The target is a bacterial DUF4168 domain-containing protein, and the sequence used here may be just one domain of it. The site is a largely helical patch near its C-terminus, where hydrophobic side chains lie between acidic and basic ones.

Target sequence: MKKLITLCLFALTLLLSSQNMTAQNTLEINAEANSKTKALRKTVKFEETKMDAVYKAYQSYGIAYKKIRSDLEGNADRLKKIDTFLDSQLGEILTEEQYIIYLKYFRDK

The binder is an antibody Fv, which starts as: VH: QVQLVQSGAEVKKPGASVKVSCKAFGYTFTDGFMHWVRQAPGQGLEWVGWIKPDDGKTNYAQKFQGRVTMTRDTSISTAYMELSRLRSDDTAVYYCARPGGGGVGLAIWGQGTMVTVSS VL: DIQMTQSPSSVSASVGDRVTIACRASESIIKLLNWYQQRPGKAPQLLIYAASILQSGVPSRFSGSGSGTDFTLTINSLQPEDFATYYCQQRDLTTSTFGGGTKLEIK

The two are predicted to dock like this:
């Protein structure tokens, strides 16, 4: 009885998640962009006037990543392009020292 | 227009010192690092070190520790590199260089200063 | 200090050829690698930074790739103005090191 109820609750949770996928994807993209912007600023201390530009860079990345996230291996070239574009955008916003920190600690190896 | 203009060629004897200047135009001098790079005749590029013009902090390649001093004068937007106890193998063109608007790459270079060390 | 090994030391090629130049770091430098072109008697010019980002004004026939320890510069459809010496450079927070250079000569 308890094991069956647990499996039913787990299955219901999965079903509700799939029904809300499009709305949750948009919410997740914006929340992730905001979170990454705040984390980057906390570490490299870029000026507040640059917050919007950094947020837009991460938001654009999230939108593009969403289109390929179900098959990253099949979209490896597109993933490289969106990663490179994010790096280029942040390179124009951040100072030399801030950008080195970004590449070392905020970009995947 | 953005540029770095270096002092003229120098001829020195072994054991002497040389001080090369690099004046910045068209940039806020205190933004970013100023790098120094040398190139012996027919040889490759060799990084000497950098200075932060805003606070004067420096870092030097291990090979040059104890012989190089980098300074700046922010009132005239000028960086300096002084190399002491010169040897014949210090004969090279010395460049100042800095990042531009593209992150960490050295996009802006001075014209170079030839330093010749001969007896 | 991080050692940068560049290969080949020279290459002969014809206009229209595809040329690939390699650079290896003695330890991981992530993507902190730049490429420069130097023509005889001139200061170096930045081509690529952060391993793969083209500097403004650099032709699209130049491309860079790699991360960690192994990096390449590729020139597609070589042009007469591309005959020069090419250098890689690593840049961490404290220091920098150049590769030994690759001279690209007309065949």
């Amino acid at each position: 009885m308890k094991k069956l109820i647990t499996l039913c609750l787990f299955a219901l949770t999965l079903l509700l998640s799939s029904q809300n996928m499009t709305a949750q994807n948009t919410l997740e993209i914006n929340a992730e962009a905001n979170s990454k912007t705040k984390a980057l600023r906390k570490t490299v201390k870029f000026e507040e006037t640059k917050m919007d530009a950094v947020y837009k860079a991460y938001q654009s990345y999230g939108i593009a990543y969403k289109k390929i996230r179900s098959d990253l291996e099949g979209n490896a070239d597109r993933l490289k392009k969106i990663d490179t574009f994010l790096d280029s955008q942040l390179g124009e916003i951040l100072t030399e020292e801030q950008y080195i920190i970004y590449l070392k600690y905020f970009r995947d190896k | 227009q953005v540029q770095l203009v270096q002092s003229g060629a120098e001829v020195k004897k072994p054991g002497a010192s040389v001080k090369v200047s690099c004046k910045a135009f068209g940039y806020t001098f205190t933004d970013g690092f100023m790098h120094w790079v040398r190139q012996a005749p027919g040889q490759g590029l060799e990084w000497v070190g950098w200075i932060k013009p805003d606070d004067g902090k420096t870092n030097y390649a291990q090979k040059f520790q104890g012989r190089v001093t980098m300074t700046r004068d922010t009132s005239i937007s000028t960086a300096y590199m002084e190399l002491s106890r010169l040897r014949s193998d210090d004969t090279a063109v010395y460049y100042c260089a800095r990042p531009g608007g593209g992150g960490v790459g050295l996009a802006i270079w001075g014209q170079g200063t030839m330093v010749t060390v001969s007896s | 200090d991080i050692q940068m090994t560049q290969s080949p030391s020279s290459v002969s090629a014809s206009v229209g050829d595809r040329v690939t130049i390699a650079c290896r770091a003695s330890e991981s430098i992530i993507k902190l690698l730049n490429w420069y072109q130097q023509r005889p008697g001139k200061a170096p010019q930045l081509l690529i930074y952060a391993a793969s980002i083209l500097q403004s004004g650099v032709p699209s026939r130049f491309s860079g790739s790699g991360s960690g320890t192994d990096f390449t510069l590729t020139i597609n459809s070589l042009q007469p103005e591309d005959f020069a010496t090419y250098y890689c450079q690593q840049r961490d927070l404290t220091t920098s090191t150049f590769g030994g250079g690759t001279k690209l000569e007309i065949k």

All structures here are computed, and each effect on binding is a judgment from the predicted interface, with nothing measured. Residues are numbered sequentially along each chain, without an antibody numbering scheme.

In the starting model, target Glu96 is surrounded by heavy-chain Phe33, His35, Pro99 and Val104 and forms a salt bridge with light-chain Arg91. Target Glu97 pairs with heavy-chain Lys52. Nearby, light-chain Leu32 rests against target Ile100, Leu103 and Lys104. This design is the current lead until a mutant improves on it.

## Mutant 1

Heavy-chain Phe33Tyr + Gly103Ser alters a CDR-H1 ring lying against target Glu96 and Glu97, and a CDR-H3 glycine grazing target Gly91, Glu96 and Tyr99. The computed call is much worse. No reliable bound arrangement emerges. Both edits add a hydroxyl group that may be hard to accommodate, but their effects cannot be separated.

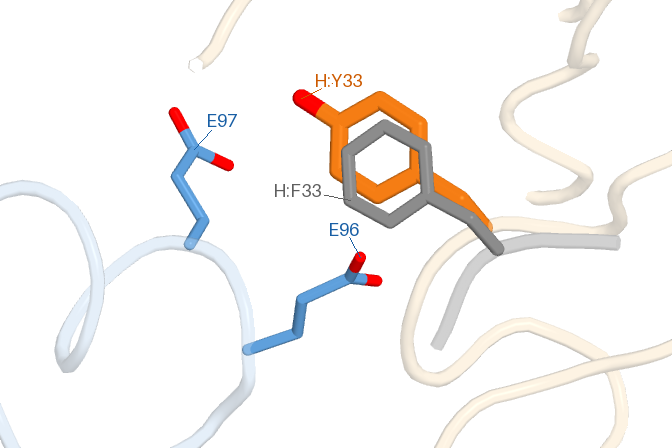
Heavy-chain Phe33Tyr beside target Glu96 and Glu97, with the old side chain gray, the new one orange and target residues blue. These views use one predicted model apiece and draw its polar contacts as dashes; the text counts only contacts that most of the models share.

## Mutant 2

Light-chain Asp92Arg reverses the charge of a CDR-L3 residue that only brushes target Ile100. This variant is predicted to lower affinity sharply. The model cannot place the antibody with confidence. A long, positive side chain may be unwelcome so near target Lys104.

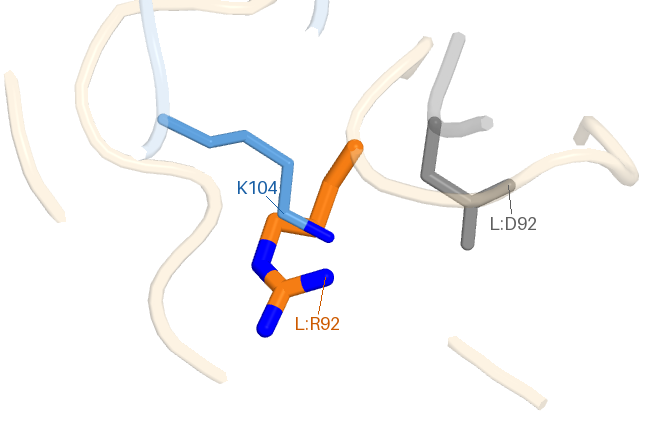
Light-chain Asp92Arg, laid onto the current lead's pose, near target Lys104.

## Mutant 3

Heavy-chain Phe33Tyr + light-chain Ala51Val changes the ring over target Glu96 and Glu97, along with a CDR-L2 alanine that has no consistent target contact. The pair seems to leave predicted affinity far lower. The binding geometry is uncertain. Tyrosine has now fared poorly with different partner edits, which casts suspicion on its hydroxyl without isolating it.

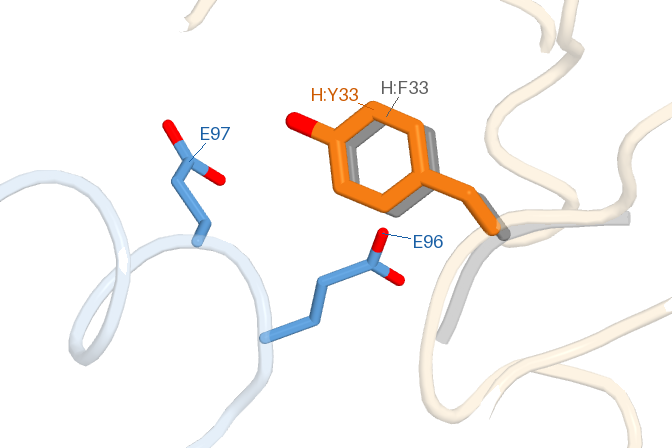
Heavy-chain Phe33Tyr with target Glu96 and Glu97.

## Mutant 4

Light-chain Thr94Lys replaces a CDR-L3 threonine that makes no lasting contact with the target. With lysine installed, the antibody is expected to be a superior binder, and it becomes the current lead.

The lysine finds no stable partner either, and neighboring light-chain Leu93 loses its packing against target Ile101. The contacts do not explain the gain, though an effect on loop shape or overall charge is possible.

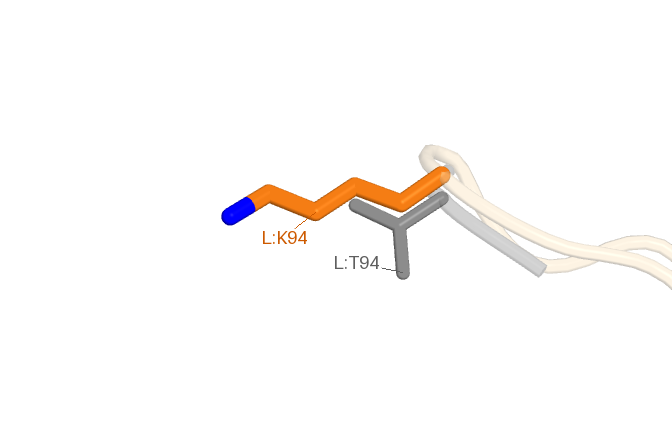
Light-chain Thr94Lys, with no target residue close enough to draw.

## Mutant 5

Heavy-chain Gly103Leu + light-chain Ala50Met enlarges two small residues. In the current lead, the glycine forms a backbone-to-backbone hydrogen bond with target Gly91, while the CDR-L2 alanine skims target Tyr99 and Leu103. The call is that predicted binding is steeply down. No trustworthy complex results. Backbone hydrogen bonds require a close approach, which added bulk at either position could obstruct.

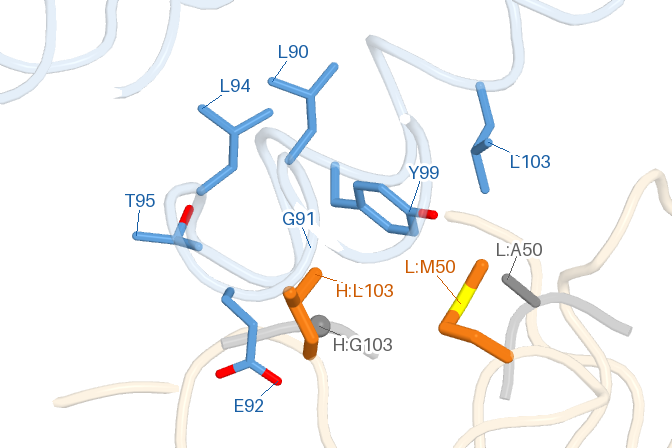
Heavy-chain Gly103Leu + light-chain Ala50Met among target residues including Gly91, Tyr99 and Leu103.

## Mutant 6

Heavy-chain Phe33Arg + light-chain Ser96Ala replaces the ring against target Glu96 and Glu97 and trims a CDR-L3 serine with no regular target contact. This variant is modelled as a weaker binder than the current lead.

The arginine makes a backbone hydrogen bond to target Glu96 but no salt bridge, and light-chain Leu93 gains packing with target Glu97. Meanwhile, target Glu96 loses its hydrogen bond with heavy-chain His35 and its packing with heavy-chain Val104, and the bond between heavy-chain Gly103 and target Gly91 disappears. A positive charge near acidic residues apparently need not make up for a well-fitted ring.

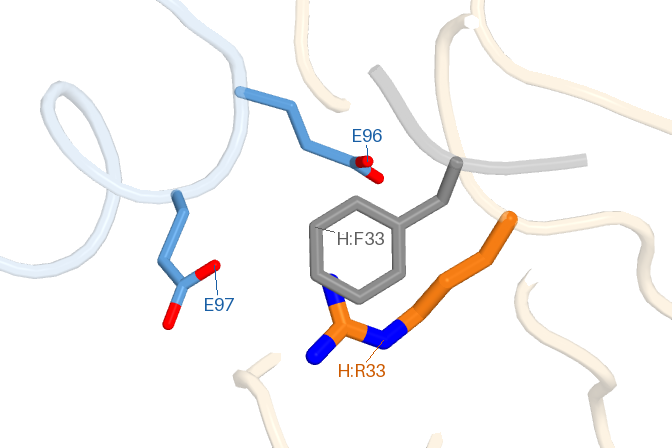
Heavy-chain Phe33Arg beside target Glu96 and Glu97.

## Mutant 7

Heavy-chain Phe33Arg + Gly103Ser changes both the ring covering target Glu96 and Glu97 and the glycine bonded to target Gly91. The prediction comes out much worse. With no dependable placement, new contacts cannot be read. The drop exceeds that of mutant 6, hinting that even serine is costly in place of this glycine.

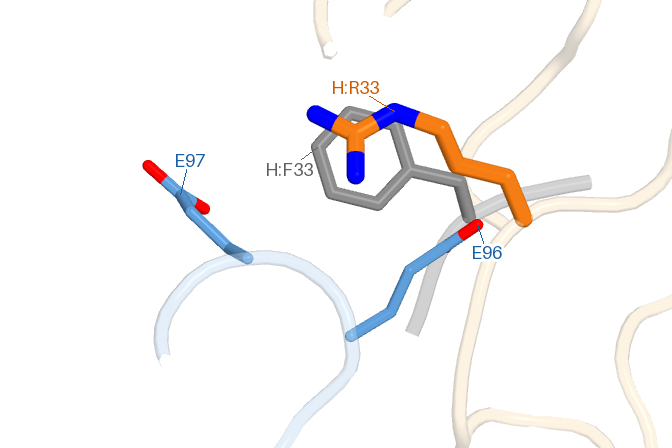
Heavy-chain Phe33Arg with target Glu96 and Glu97.

## Mutant 8

Heavy-chain Phe33Arg + light-chain Lys31Asn combines the same ring replacement with removal of a CDR-L1 positive charge close to target Arg107. The variant is computed to be strongly affinity-lowering. Its position on the target is unresolved. Relieving a like-charge pairing sounds helpful, but it does not rescue this arginine variant, and the lysine may have some other role.

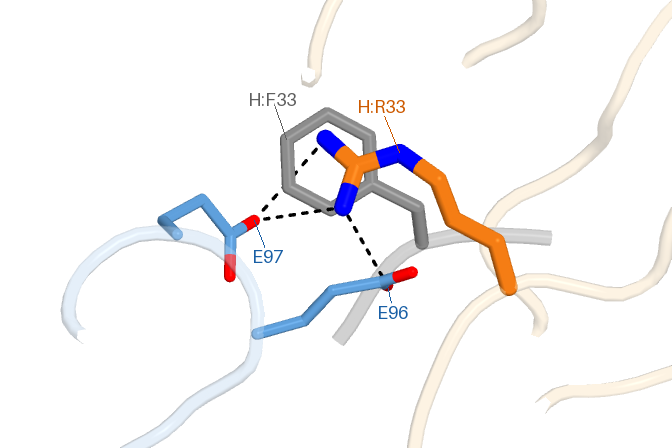
Heavy-chain Phe33Arg near target Glu96 and Glu97.

## Mutant 9

Light-chain Tyr49Asp swaps a framework ring resting on target Tyr99 for a short acid. It would seem to leave modelled affinity lower.

Aspartate scarcely reaches target Tyr99. The heavy chain also loses contacts: the His35 hydrogen bond and Val104 packing with target Glu96, and the Gly103 bond to target Gly91. Because this edit stands alone, it suggests that the framework tyrosine helps seat both chains.

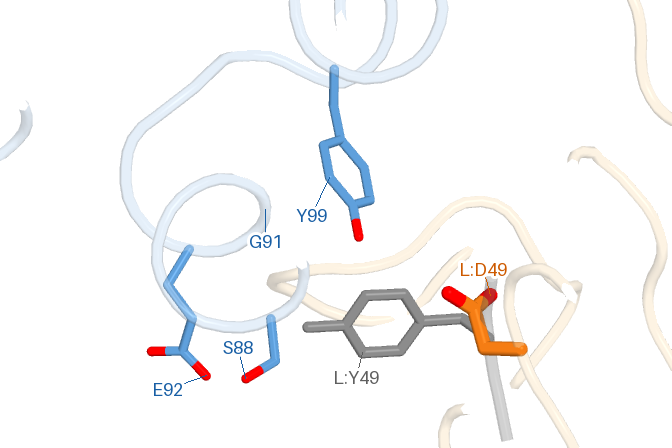
Light-chain Tyr49Asp with target Ser88, Gly91, Glu92 and Tyr99.

## Mutant 10

Heavy-chain Lys52Arg + light-chain Leu32Phe alters the CDR-H2 salt bridge to target Glu97 and the CDR-L1 leucine against target Ile100, Leu103 and Lys104. With both installed, the antibody is expected to be a far inferior binder. The model settles on no convincing complex. These edits preserve charge and hydrophobicity, so size or shape is the likelier problem at one or both positions.

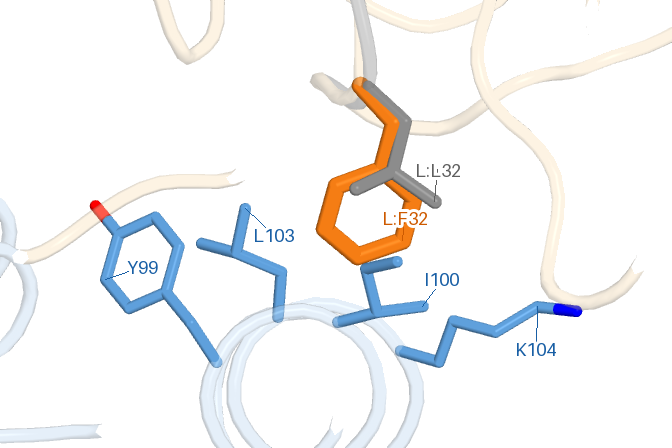
Light-chain Leu32Phe, laid onto the current lead's pose, with target Tyr99, Ile100, Leu103 and Lys104.

## Mutant 11

Heavy-chain Gly103Ile + light-chain Arg91Leu replaces the glycine bonded to target Gly91 and the CDR-L3 arginine that pairs with target Glu96 while leaning on target Ile100. Here, predicted binding is far down. The pose is too uncertain to inspect. Leucine cannot supply a salt bridge, and branched isoleucine may crowd the backbone contact, so either could be responsible.

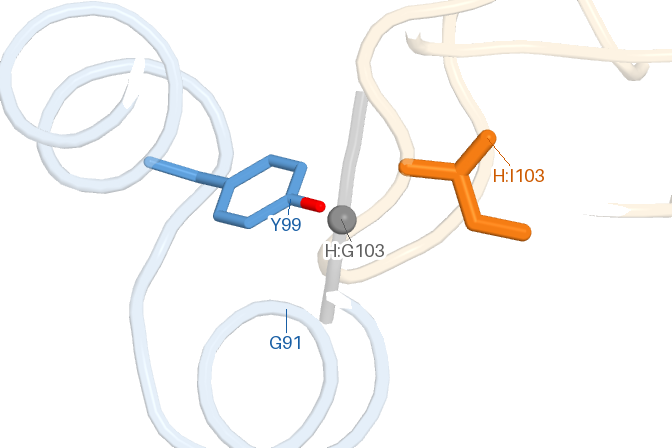
Heavy-chain Gly103Ile beside target Gly91 and Tyr99.

## Mutant 12

Heavy-chain Gly102Glu + light-chain Arg91Trp changes a CDR-H3 glycine lightly touching target Gly91, Glu92 and Leu94, plus the arginine paired with target Glu96. This variant is predicted to bind much more weakly than the current lead. No clear binding mode appears. Removing a positive charge and adding a negative one plausibly suits this acidic stretch poorly.

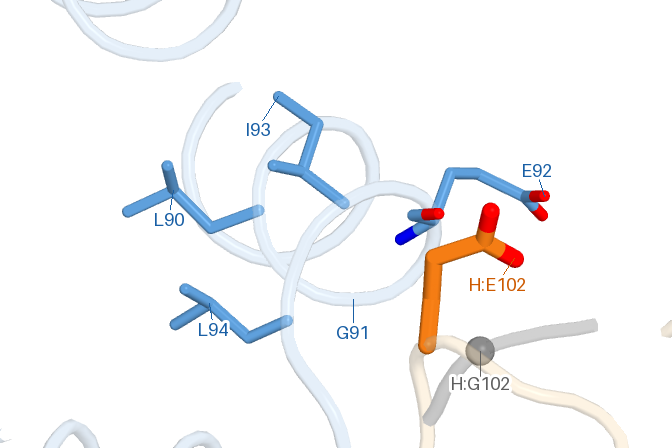
Heavy-chain Gly102Glu, laid onto the current lead's pose, beside target Leu90 through Leu94.

## Mutant 13

Heavy-chain Gly103Glu + light-chain Asp92Glu replaces the glycine bonded to target Gly91 and lengthens an aspartate that, in the current lead, forms a salt bridge with target Lys104. The computed verdict is much worse. The antibody has no reliable placement. Every replacement of this glycine has accompanied a large loss, suggesting tight space, although the longer light-chain acid may also contribute.

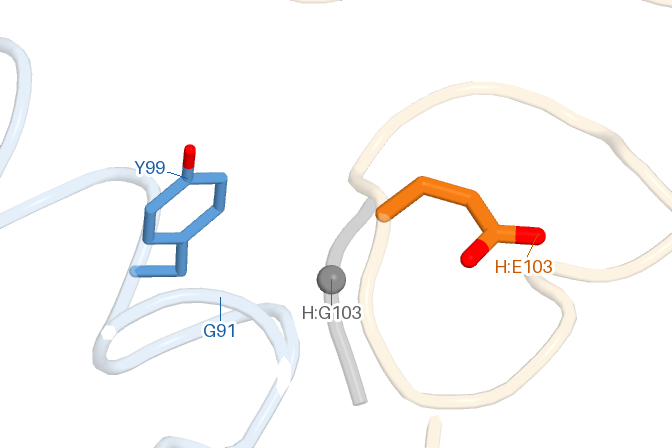
Heavy-chain Gly103Glu with target Gly91 and Tyr99.

## Mutant 14

Heavy-chain Gly102Lys + light-chain Ile30Ser changes the glycine grazing target Gly91, Glu92 and Leu94, and a CDR-L1 isoleucine lying against target Lys104 and Asp108. The variant is predicted to enhance affinity, and both edits join the current lead.

The new lysine sits near the like charge of target Lys50, and the serine only brushes target Leu103 and Lys104. Elsewhere, light-chain Ala50 gains packing with target Leu103, and light-chain Leu93 regains target Ile101. The benefit may come from this resettling, or from lysine complementing nearby target Glu92, but neither edit can be credited alone.

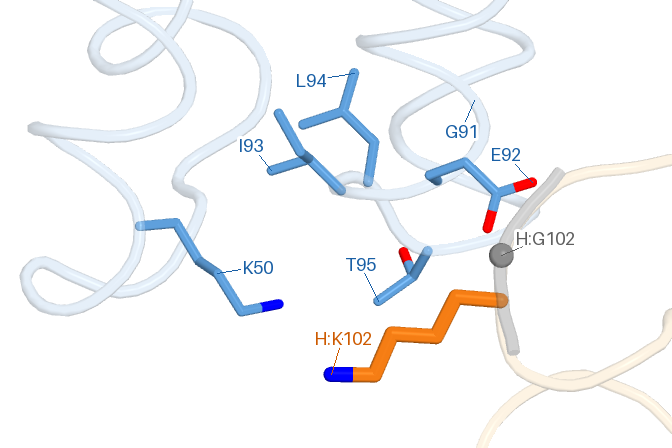
Heavy-chain Gly102Lys with target Lys50 and Gly91 through Thr95.

## Mutant 15

Heavy-chain Val104Ile + light-chain Asp92Thr enlarges a CDR-H3 valine touching target Tyr99 and Ile100 and removes the acid paired with target Lys104. The combination appears to leave predicted affinity higher, so both edits are carried forward.

The isoleucine packs against target Ile100, which the threonine just reaches, and light-chain Leu93 trades target Ile101 for Glu97. The salt bridge thus seems dispensable in this setting. Given the arginine and glutamate mutants, a short side chain may matter more than charge at light-chain position 92, though the gain could belong to the isoleucine.

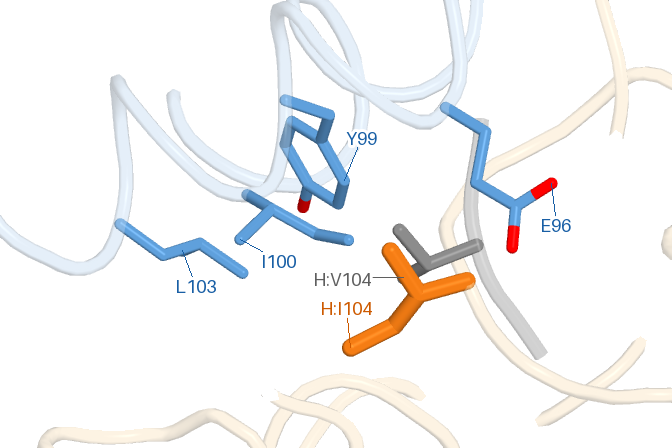
Heavy-chain Val104Ile among target Glu96, Tyr99, Ile100 and Leu103.

## Mutant 16

Heavy-chain Phe33Asn + Lys102Asn replaces the phenylalanine that covers target Glu96 and Glu97, with a backbone hydrogen bond to the former, and the lysine now resting against target Glu92. With these installed, the antibody is expected to be a far poorer binder.

Heavy-chain Asn33 keeps the backbone bond but loses the packing, and heavy-chain Asn102 only skims target Gly91, Glu92 and Tyr99. Heavy-chain His35 regains its bond to target Glu96, and heavy-chain Ile104 adds packing with target Tyr99. The lost side-chain packing probably outweighs these gains.

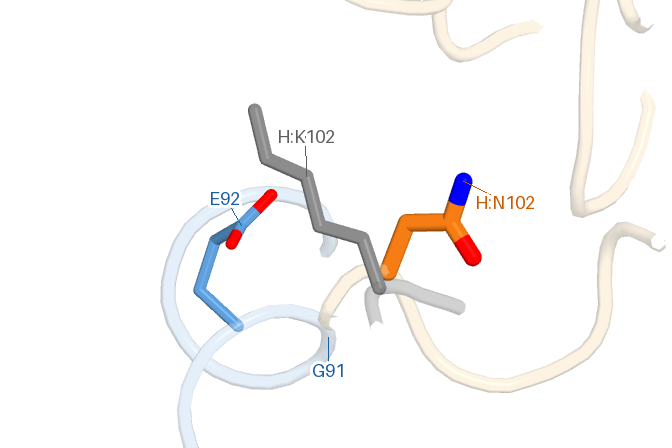
Heavy-chain Lys102Asn beside target Gly91 and Glu92.

## Mutant 17

Heavy-chain Gly32Asn adds a side chain to a CDR-H1 glycine in marginal contact with target Glu96. The call is that modelled binding is down.

The asparagine has no persistent target contact. Heavy-chain Phe33 loses its backbone hydrogen bond to target Glu96, while heavy-chain His35 gains a hydrogen bond to that residue. Glycine may permit a loop shape that positions its neighbor better.

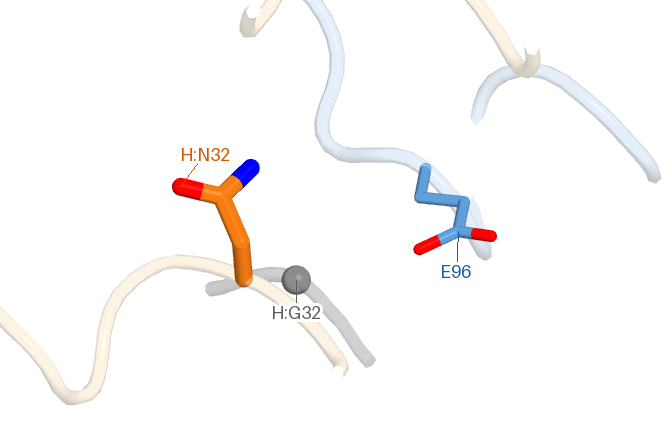
Heavy-chain Gly32Asn near target Glu96.

## The resulting design

The best design is mutant 15, which carries heavy-chain Gly102Lys + Val104Ile and light-chain Ile30Ser + Asp92Thr + Thr94Lys. It is predicted to bind far better than the start, with moderate confidence in the modelled interface.

Final sequence: VH: QVQLVQSGAEVKKPGASVKVSCKAFGYTFTDGFMHWVRQAPGQGLEWVGWIKPDDGKTNYAQKFQGRVTMTRDTSISTAYMELSRLRSDDTAVYYCARPGGKGIGLAIWGQGTMVTVSS VL: DIQMTQSPSSVSASVGDRVTIACRASESISKLLNWYQQRPGKAPQLLIYAASILQSGVPSRFSGSGSGTDFTLTINSLQPEDFATYYCQQRTLKTSTFGGGTKLEIK

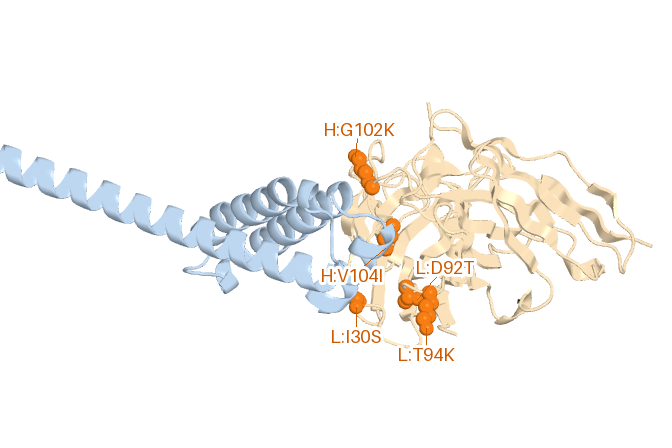
The whole final complex, with the target pale blue, the binder pale orange and side chains that differ from the start as orange spheres.

## What this target wants

Around target Glu96 and Glu97, the predictions favor packing from heavy-chain Phe33 and Pro99, with salt bridges from heavy-chain Lys52 and light-chain Arg91. Over target Tyr99, Ile100 and Leu103, they favor an aromatic ring at light-chain Tyr49 and aliphatic side chains at light-chain Leu32, Ala50 and Leu93 and heavy-chain Ile104. Glycine is preferred at heavy-chain positions 103 and 32, at or beside backbone hydrogen bonds to the target.

At the edges, the favored design has heavy-chain Lys102 against target Glu92, a small polar light-chain Ser30 that hydrogen-bonds to target Asp108 in the final model, a short light-chain Thr92, and light-chain Lys94, whose benefit is unexplained.

Most edits came in pairs, so the clearest evidence concerns light-chain positions 49, 92 and 94 and heavy-chain position 32. With that caution, the predictions argue against replacing the packing rings, adding bulk at heavy-chain Gly103, lengthening light-chain residue 92, or giving up the salt bridge to target Glu96.